# Swapping side chains on an antibody against an Amphi-Trp domain protein

The target was an Amphi-Trp domain-containing protein from a Gammaproteobacteria bacterium.

Target sequence: MGRETTLFKSKEPKSRADVVSFLHDIANLIEQGGVKLRRGSDEIRFDLPDQLILELKLEDEEKRHKGTQHSFEVELKWYDNSAHAGPVELG

Starting antibody Fv, with VH and VL each numbered sequentially: VH: QVQLVQSGAEVKETGESLNISCKVSGNSVTSRVISWVRQMPGNGLEWMGRIGTLSSRINYRPSFQGHVTISADKSTSTAYLQWRSLKASDTAMYYCARNEFILAGYFIVTDTLDIWGQGTMVTVSS VL: EIVMTQSPLTLPVTPGAPASISCRSSQSLLKSNGGNYLDWYLQKPGQSPQLLIYLASIRASGVPDRFSGSGSGTDFTLKISRVEAEDVGVYYCMQSLSLNDFGQGTRLEIK

In silico complex, binder last:
């Protein structure tokens, strides 16, 4: 329905230990609330409100010639105006 | 503009307790991780520990764990450094500083001390 | 805890001359993500410290381009291409890989 613009994207193979280390870093970014993303000359800054929508998705997808791909997705969502945010729903 | 405003200078005796504060003023959304740094007279900087004021998660430099207590009050955006029993060797300037975590590349997150308080001088006489 | 060792401890410099400060860590600050987790701070006389450089080589906002950082792993250098009177103070390196540890400081003086 809505229009989507990608502002920052990255995808790299990582060991499980590297993923753990990065998730600790993400916890620190969430703690501080104001996030600065830099890559070369590009800078994106955004603020996380105190109330967030945390979404989880676990999927299996059958890939041709590769078998089943498993994915676990963790997503944070929020709106600029909290007066328009609905109740948090699970599932 | 975020500012860190520390409590005033303290003159104390060995064995007394002390609680010094660091209040975050300005935009509170961006100032939620606070470090404490000691500078003894004529000496360099020593990182003591930090607190996430939202979560109350605390990390101490091991040499300071058990000697000081770091805490925070989320409702007032204030971090604290507390001694139960001061020693003469606690005489120092104490800074608070904001930790800023920056995503500075693909999966590179770094930590800086980007905004500092004015310092609180603590003098402990025996 | 990571031991950070600076040299020299005192650096007298003629105005306009270059300056170079060394910092060595007891373990590598190069993380598997390719980042070198070393920062530089300046404490001017009577002032609180200020950030100069992070991730070994990235200048903080407002820092003049005469300041540059380099190095990797355990050995890092801060260079000032032309020292000015306002650059007087104590320079600290700090590791940010595992919490934080400061070096002992380098006092830059005008001679």
């Amino acid at each position: 329905m809505g229009r989507e613009t990608t502002l920052f994207k990255s995808k790299e193979p990582k060991s499980r230990a590297d993923v753990v280390s990065f998730l600790h870093d993400i916890a620190n970014l969430i703690e501080q609330g104001g996030v600065k993303l830099r890559r070369g000359s590009d800078e994106i800054r955004f603020d996380l409100p105190d109330q967030l929508i945390l979404e989880l998705k676990l999927e299996d997808e059958e890939k041709r010639h590769k078998g089943t791909q498993h994915s676990f997705e963790v997503e944070l969502k929020w709106y600029d105006n909290s007066a328009h945010a609905g109740p948090v729903e699970l599932g | 503009q975020v500012q860190l405003v520390q409590s005033g200078a303290e003159v104390k005796e060995t064995g007394e307790s002390l609680n010094i504060s660091c209040k975050v003023s300005g935009n509170s959304v961006t100032s939620r991780v606070i470090s404490w740094v000691r500078q003894m007279p004529g000496n360099g900087l020593e990182w003591m520990g930090r607190i996430g004021t939202l979560s109350s998660r605390i990390n101490y430099r091991p040499s300071f764990q058990g000697h000081v207590t770091i805490s925070a009050d989320k409702s007032t955006s204030t971090a604290y450094l507390q001694w139960r029993s001061l020693k003469a060797s606690d005489t120092a300037m104490y800074y608070c500083a904001r930790n800023e975590f920056i995503l500075a590349g693909y999966f590179i997150v770094t930590d800086t001390l980007d905004i500092w308080g004015q310092g609180t001088m603590v003098t402990v006489s025996s | 805890e990571i031991v950070m060792t600076q040299s020299p401890l005192t650096l007298p410099v003629t105005p306009g001359a270059p300056a170079s400060i060394s910092c060595r860590s007891s373990q590598s600050l190069l993380k598997s993500n390719g980042g070198n987790y070393l920062d530089w701070y300046l404490q001017k006389p009577g002032q609180s410290p200020q950030l100069l450089i992070y991730l070994a080589s990235i200048r903080a906002s407002g820092v003049p381009d005469r300041f540059s950082g380099s190095g990797s792993g355990t050995d890092f250098t801060l260079k000032i291409s032309r020292v000015e009177a306002e650059d007087v103070g104590v320079y600290y390196c700090m590791q940010s890989l595992s919490l934080n540890d400061f070096g002992q400081g380098t006092r830059l003086e005008i001679k």

All structures and binding effects here were predicted by computer, not measured.

## Round 1: VH Y106N + VH F107I + VL Y54T

With these swaps, predicted binding stayed about level, so the starting design remained the template. VH N106 kept only target S10, losing the tyrosine's contacts with F8 and R39. VH I107 held target K14 and F22 but released S10, K11 and E12, and VL T54 dropped a hydrogen bond to target R38. The contacts don't explain why this cost so little.

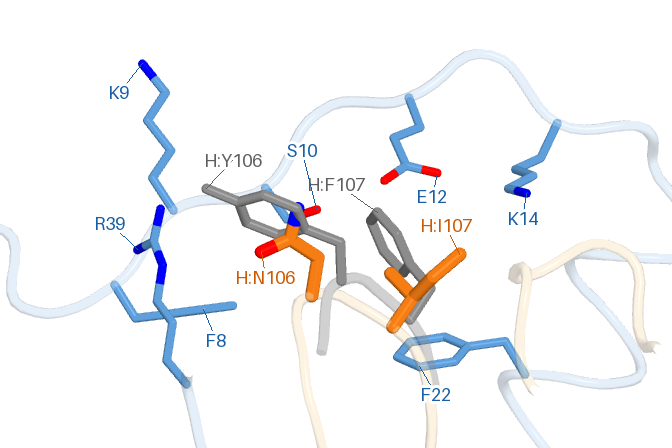
VH F107I and Y106N near target F8, S10, F22 and R39, with old side chains gray, new ones orange and target residues blue. In every panel, a dashed line is a polar contact in that particular model; a bond that most other predictions lack is treated as absent in the text.

## Round 2: VH E100Y

Versus the template, E100Y was predicted to bind better, and it became the new template. The glutamate had formed a salt bridge with target K36, whereas the tyrosine rested against Q32, and VH T30 gained contact with target G34. Ring packing may have been worth more here than a charge pair that competes with water.

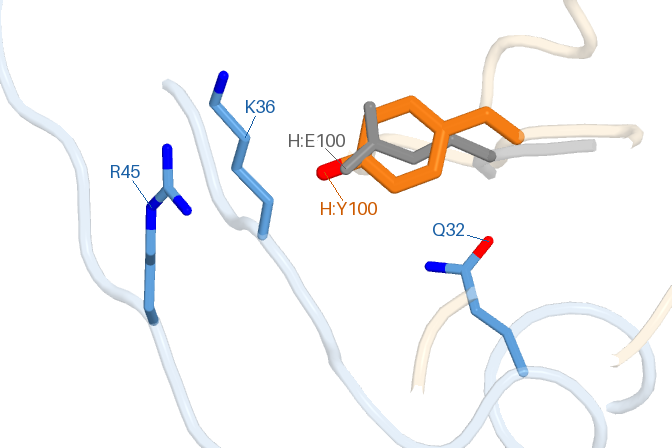
VH E100Y with target Q32, K36 and R45.

## Round 3: VH S55T + VH Y106F + VL S32G

Under this trio, the modelled interface became weaker. VH T55 kept both hydrogen bonds to target E31 and added packing. VH F106 settled against target S10 and E12, which the template's tyrosine only grazed. VL G32 had no hydroxyl to bond with target D18, a plausible but unisolated cause of the decline.

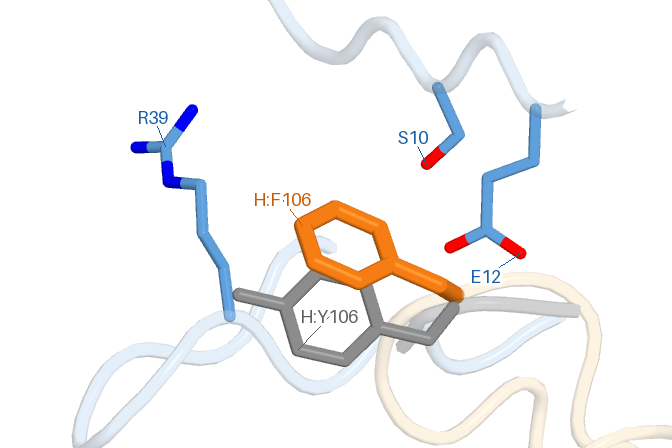
VH Y106F with target S10, E12 and R39.

## Round 4: VH V29N + VH R57G + VL K31H

These swaps sharply weakened predicted binding. VH 29 was marginal before and after, and VH 57 made no steady contact either way. VL H31 still bonded to target S21 but lost the lysine's salt bridge to D25, perhaps because histidine is shorter and mostly neutral. VH T30 also left target G34.

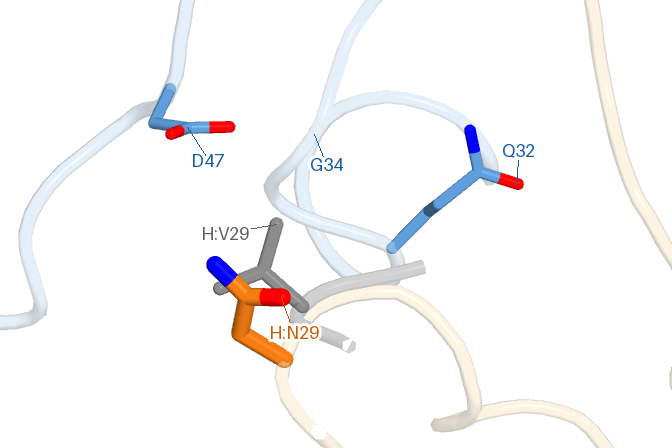
VH V29N with target Q32, G34 and D47.

## Round 5: VH V29P + VH S55D + VH Y106W

This variant was predicted to bind far worse than the template. VH W106 lay against target S10, E12 and R39, while VH P29 just brushed Q32. VH D55 replaced two hydrogen bonds to target E31 with a nearby negative charge. Repulsion probably contributed, since VH V33, T53 and L54 lost their contacts with E31 too.

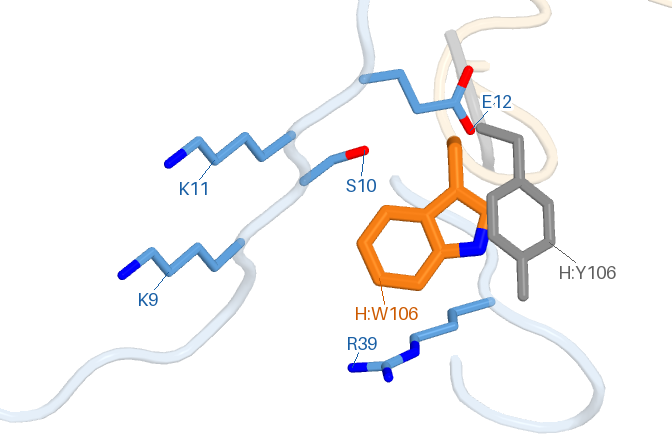
VH Y106W with target S10, E12 and R39.

## Round 6: VH V33I

Under V33I, the computed interface was about as strong as before, and the template stayed. The extra carbon reached target N28 while contact with E31 held. VH F101 stopped packing against target Q32, however, which may have cancelled the gain.

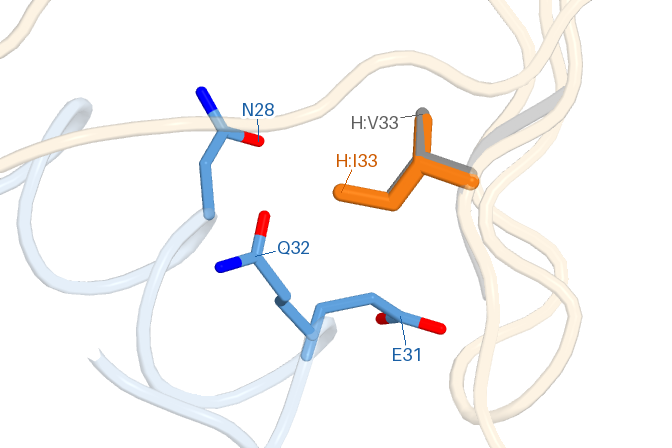
VH V33I with target N28, E31 and Q32.

## Round 7: VH T53S + VH G105E + VH Y106G

With these swaps, predicted binding strengthened, and all three entered the template. VH S53 kept the backbone hydrogen bond to target E31. VH E105 preserved the backbone pairing with target R38 and added packing against F8 and R39, while VH 106 remained peripheral. VH L103 also gained target L29, and VH V109 gained target F22. A flexible glycine at 106 might have helped CDR-H3 settle, but no swap was tested alone.

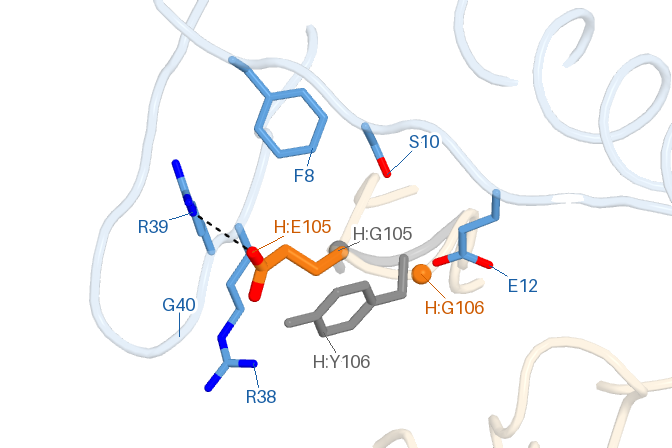
VH G105E and Y106G with target F8, S10, R38 and R39.

## Round 8: VH V33I

On the updated template, V33I was predicted to bind about equally well and was not kept. The same trade appeared: VH I33 added target N28, and VH F101 lost its packing on target Q32.

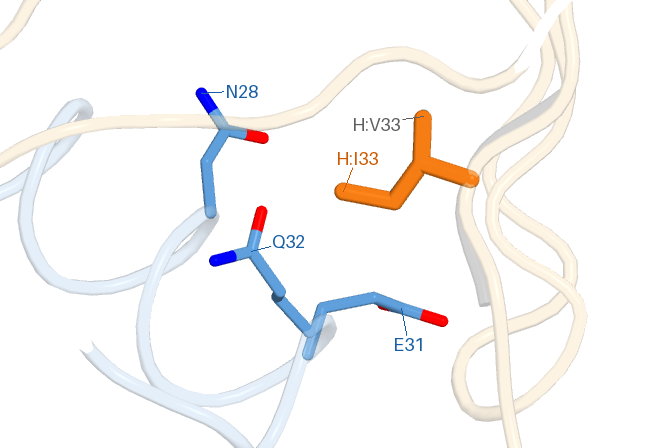
VH V33I with target N28, E31 and Q32.

## Round 9: VH V29R + VH L103Y + VH A104L

Under these swaps, the modelled interface became stronger, giving a new template. VH Y103 kept the backbone pairing with target K36 and R38 and the packing on F22 and L37. It traded target L29 for F8 and hydrogen-bonded to S10, as suits a greasy ring with a polar tip. VH L104 leaned on target R38, which alanine had hardly reached, while VH R29 stayed marginal.

VH T30, Y100 and E105 lost contact with target G34, K36 and F8, respectively. The changes at 103 and 104 were the likeliest contributors to the gain, though neither was isolated.

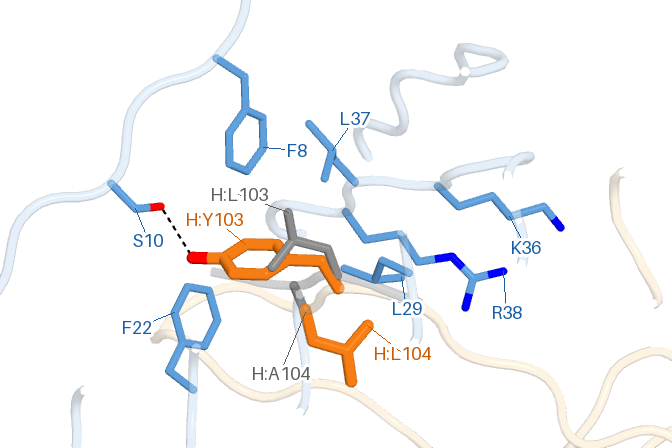
VH L103Y and A104L with target F8, S10, F22, L37 and R38.

## Round 10: VH R29G + VH S55T + VL Y54D

These swaps left predicted binding roughly unchanged and were not adopted. VH G29 gave up only glancing contacts. VH T55 again kept its bonds to target E31 and added packing, although VH R32 left that residue. VL D54 lost the hydrogen bond to target R38, which, as in round 1, seemed dispensable.

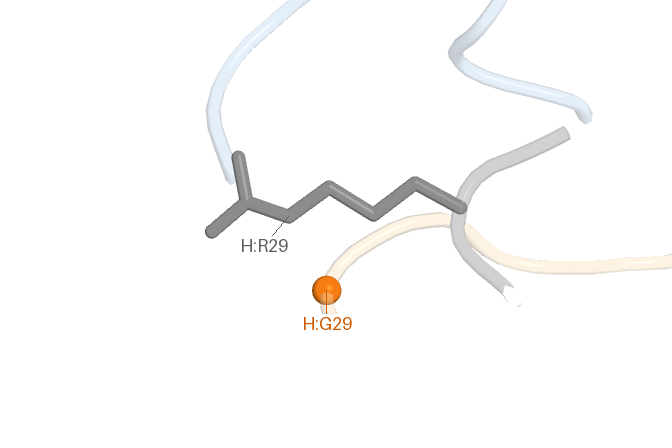
VH R29G, with the old binder laid onto the new pose and no target residue close enough to draw.

## Round 11: VH Y100S + VH F101T + VH F107Y

Versus the template, this variant's computed binding was far worse. VH S100 scarcely reached target Q32, and VH T101 lost target N28 and a backbone hydrogen bond to Q32. VH Y103 lost its bond to target S10, and VH V109 left target L29. New hydrogen bonds from VH Y107 to target S10 and K11 did not compensate, nor did contacts gained by VH T30 and R32. Removing two neighbouring rings was the probable cost.

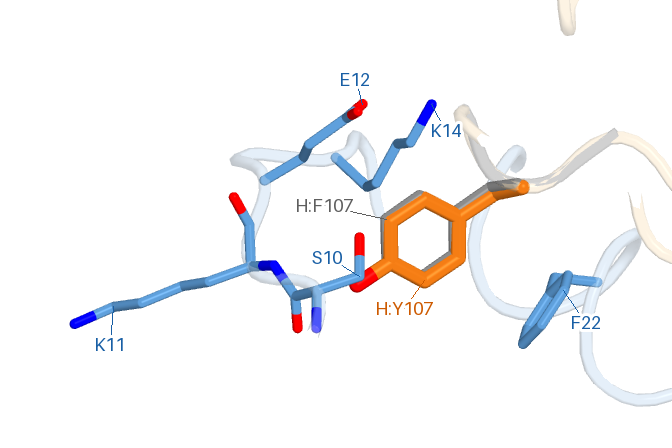
VH F107Y with target S10, K11, E12, K14 and F22.

## Round 12: VH F107L

Under F107L, the predicted interface became weaker. Leucine held target E12, K14 and F22 but no longer covered S10 and K11, suggesting that the broad ring was useful. Isoleucine had lost similar contacts in round 1 without an overall penalty, but in a different template and alongside other swaps.

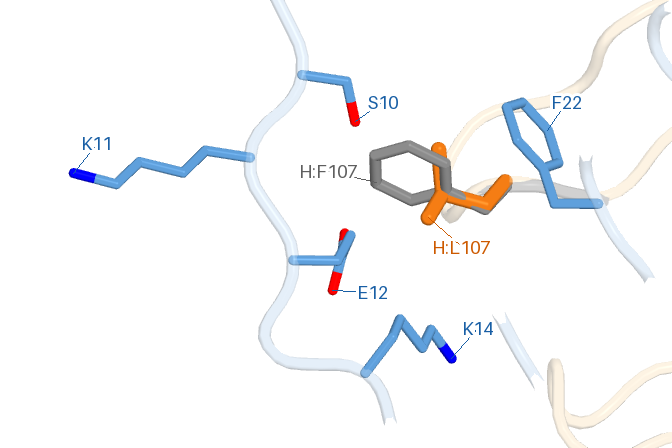
VH F107L with target S10, K11, E12, K14 and F22.

## Round 13: VH R32P + VH N99I + VH Y100F

With these swaps, predicted binding fell steeply. In the template, VH R32 had touched target E31, while VH Y100 and, faintly, N99 had met target Q32. The variant could not be placed reliably on the target, so contacts could not explain the drop.

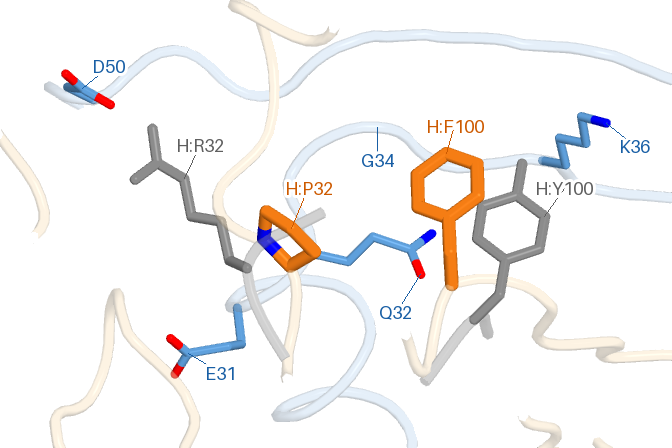
VH Y100F and R32P, laid onto the earlier design's pose, with target E31, Q32 and K36.

## Round 14: VH R50Y + VH L54E + VH S55N

This variant was predicted to bind much worse than the template. VH Y50 lost a faint contact with target N28. VH E54 and N55 still met target E31, but both lost their backbone hydrogen bonds to it, and the contacts from VH R32, V33 and S53 went too. VH Y100 regained target K36. As in round 5, an acid beside target E31 may have disrupted the site.

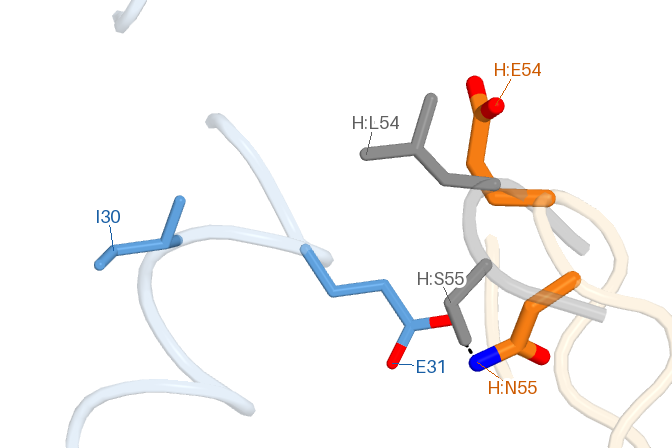
VH L54E and S55N with target I30 and E31.

## Round 15: VH L54H + VH S55F + VH E105F

Under this trio, the modelled interface weakened. VH F105 matched the glutamate's contacts with target R38 and R39. At target E31, however, VH H54 and R32 lost contact, and VH F55 offered only packing. A new salt bridge from VH R57 to target E31 apparently could not replace the lost hydrogen bonds.

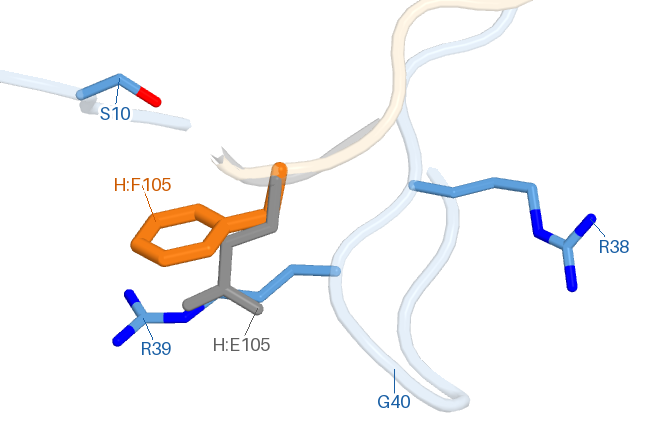
VH E105F with target S10, R38, R39 and G40.

## Round 16: VH S53N

With S53N, predicted binding held about steady, and the template stayed. The hydrogen bond to target E31 survived, presumably because it came from the antibody's backbone, which threonine, serine and asparagine all supplied.

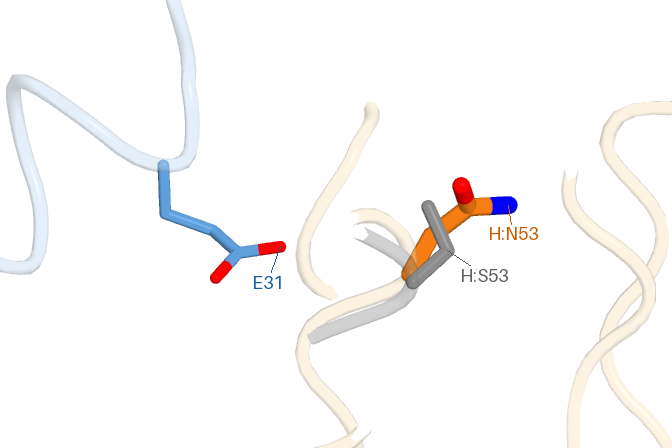
VH S53N with target E31.

## What this target wants

The best design came from round 9 and carried VH V29R + T53S + E100Y + L103Y + A104L + G105E + Y106G, with VL unchanged. It was predicted to bind far better than the start, with a confidently modelled interface.

Final sequence: VH: QVQLVQSGAEVKETGESLNISCKVSGNSRTSRVISWVRQMPGNGLEWMGRIGSLSSRINYRPSFQGHVTISADKSTSTAYLQWRSLKASDTAMYYCARNYFIYLEGFIVTDTLDIWGQGTMVTVSS VL: EIVMTQSPLTLPVTPGAPASISCRSSQSLLKSNGGNYLDWYLQKPGQSPQLLIYLASIRASGVPDRFSGSGSGTDFTLKISRVEAEDVGVYYCMQSLSLNDFGQGTRLEIK

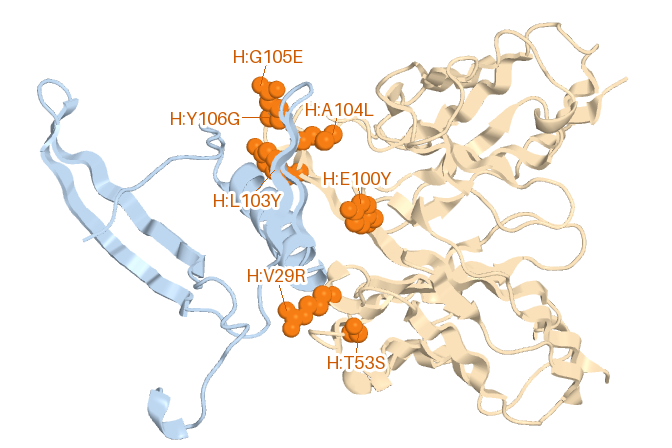
The final complex, with the target pale blue, the binder pale orange and side chains that differ from the start as orange spheres.

The predictions favored an interface led by CDR-H3, with VH 103 and 105 pairing backbone to backbone with the target strand at K36 and R38. They favored aromatics at VH 100 and 101 against target Q32, at VH 103 among target F8, F22 and L37, and at VH 107 across target S10 to K14. The best design also placed aliphatic side chains at VH 102 and 104 on target R38, and at VH 109 on target F22 and L29. VH 106 needed no bulk.

At target E31, the models favored backbone hydrogen bonds from VH 53 to 55, with leucine at 54 and a small hydroxyl side chain at 55. VL K31 and S32 looked worth keeping for target D25 and D18, while VH 33, VH 53 and VL 54 tolerated the alternatives tried.

The predictions argued against leucine at VH 107 and, on the evidence of combined swaps only, against acids beside target E31, prolines in CDR-H1, and shrinking VH 100 and 101.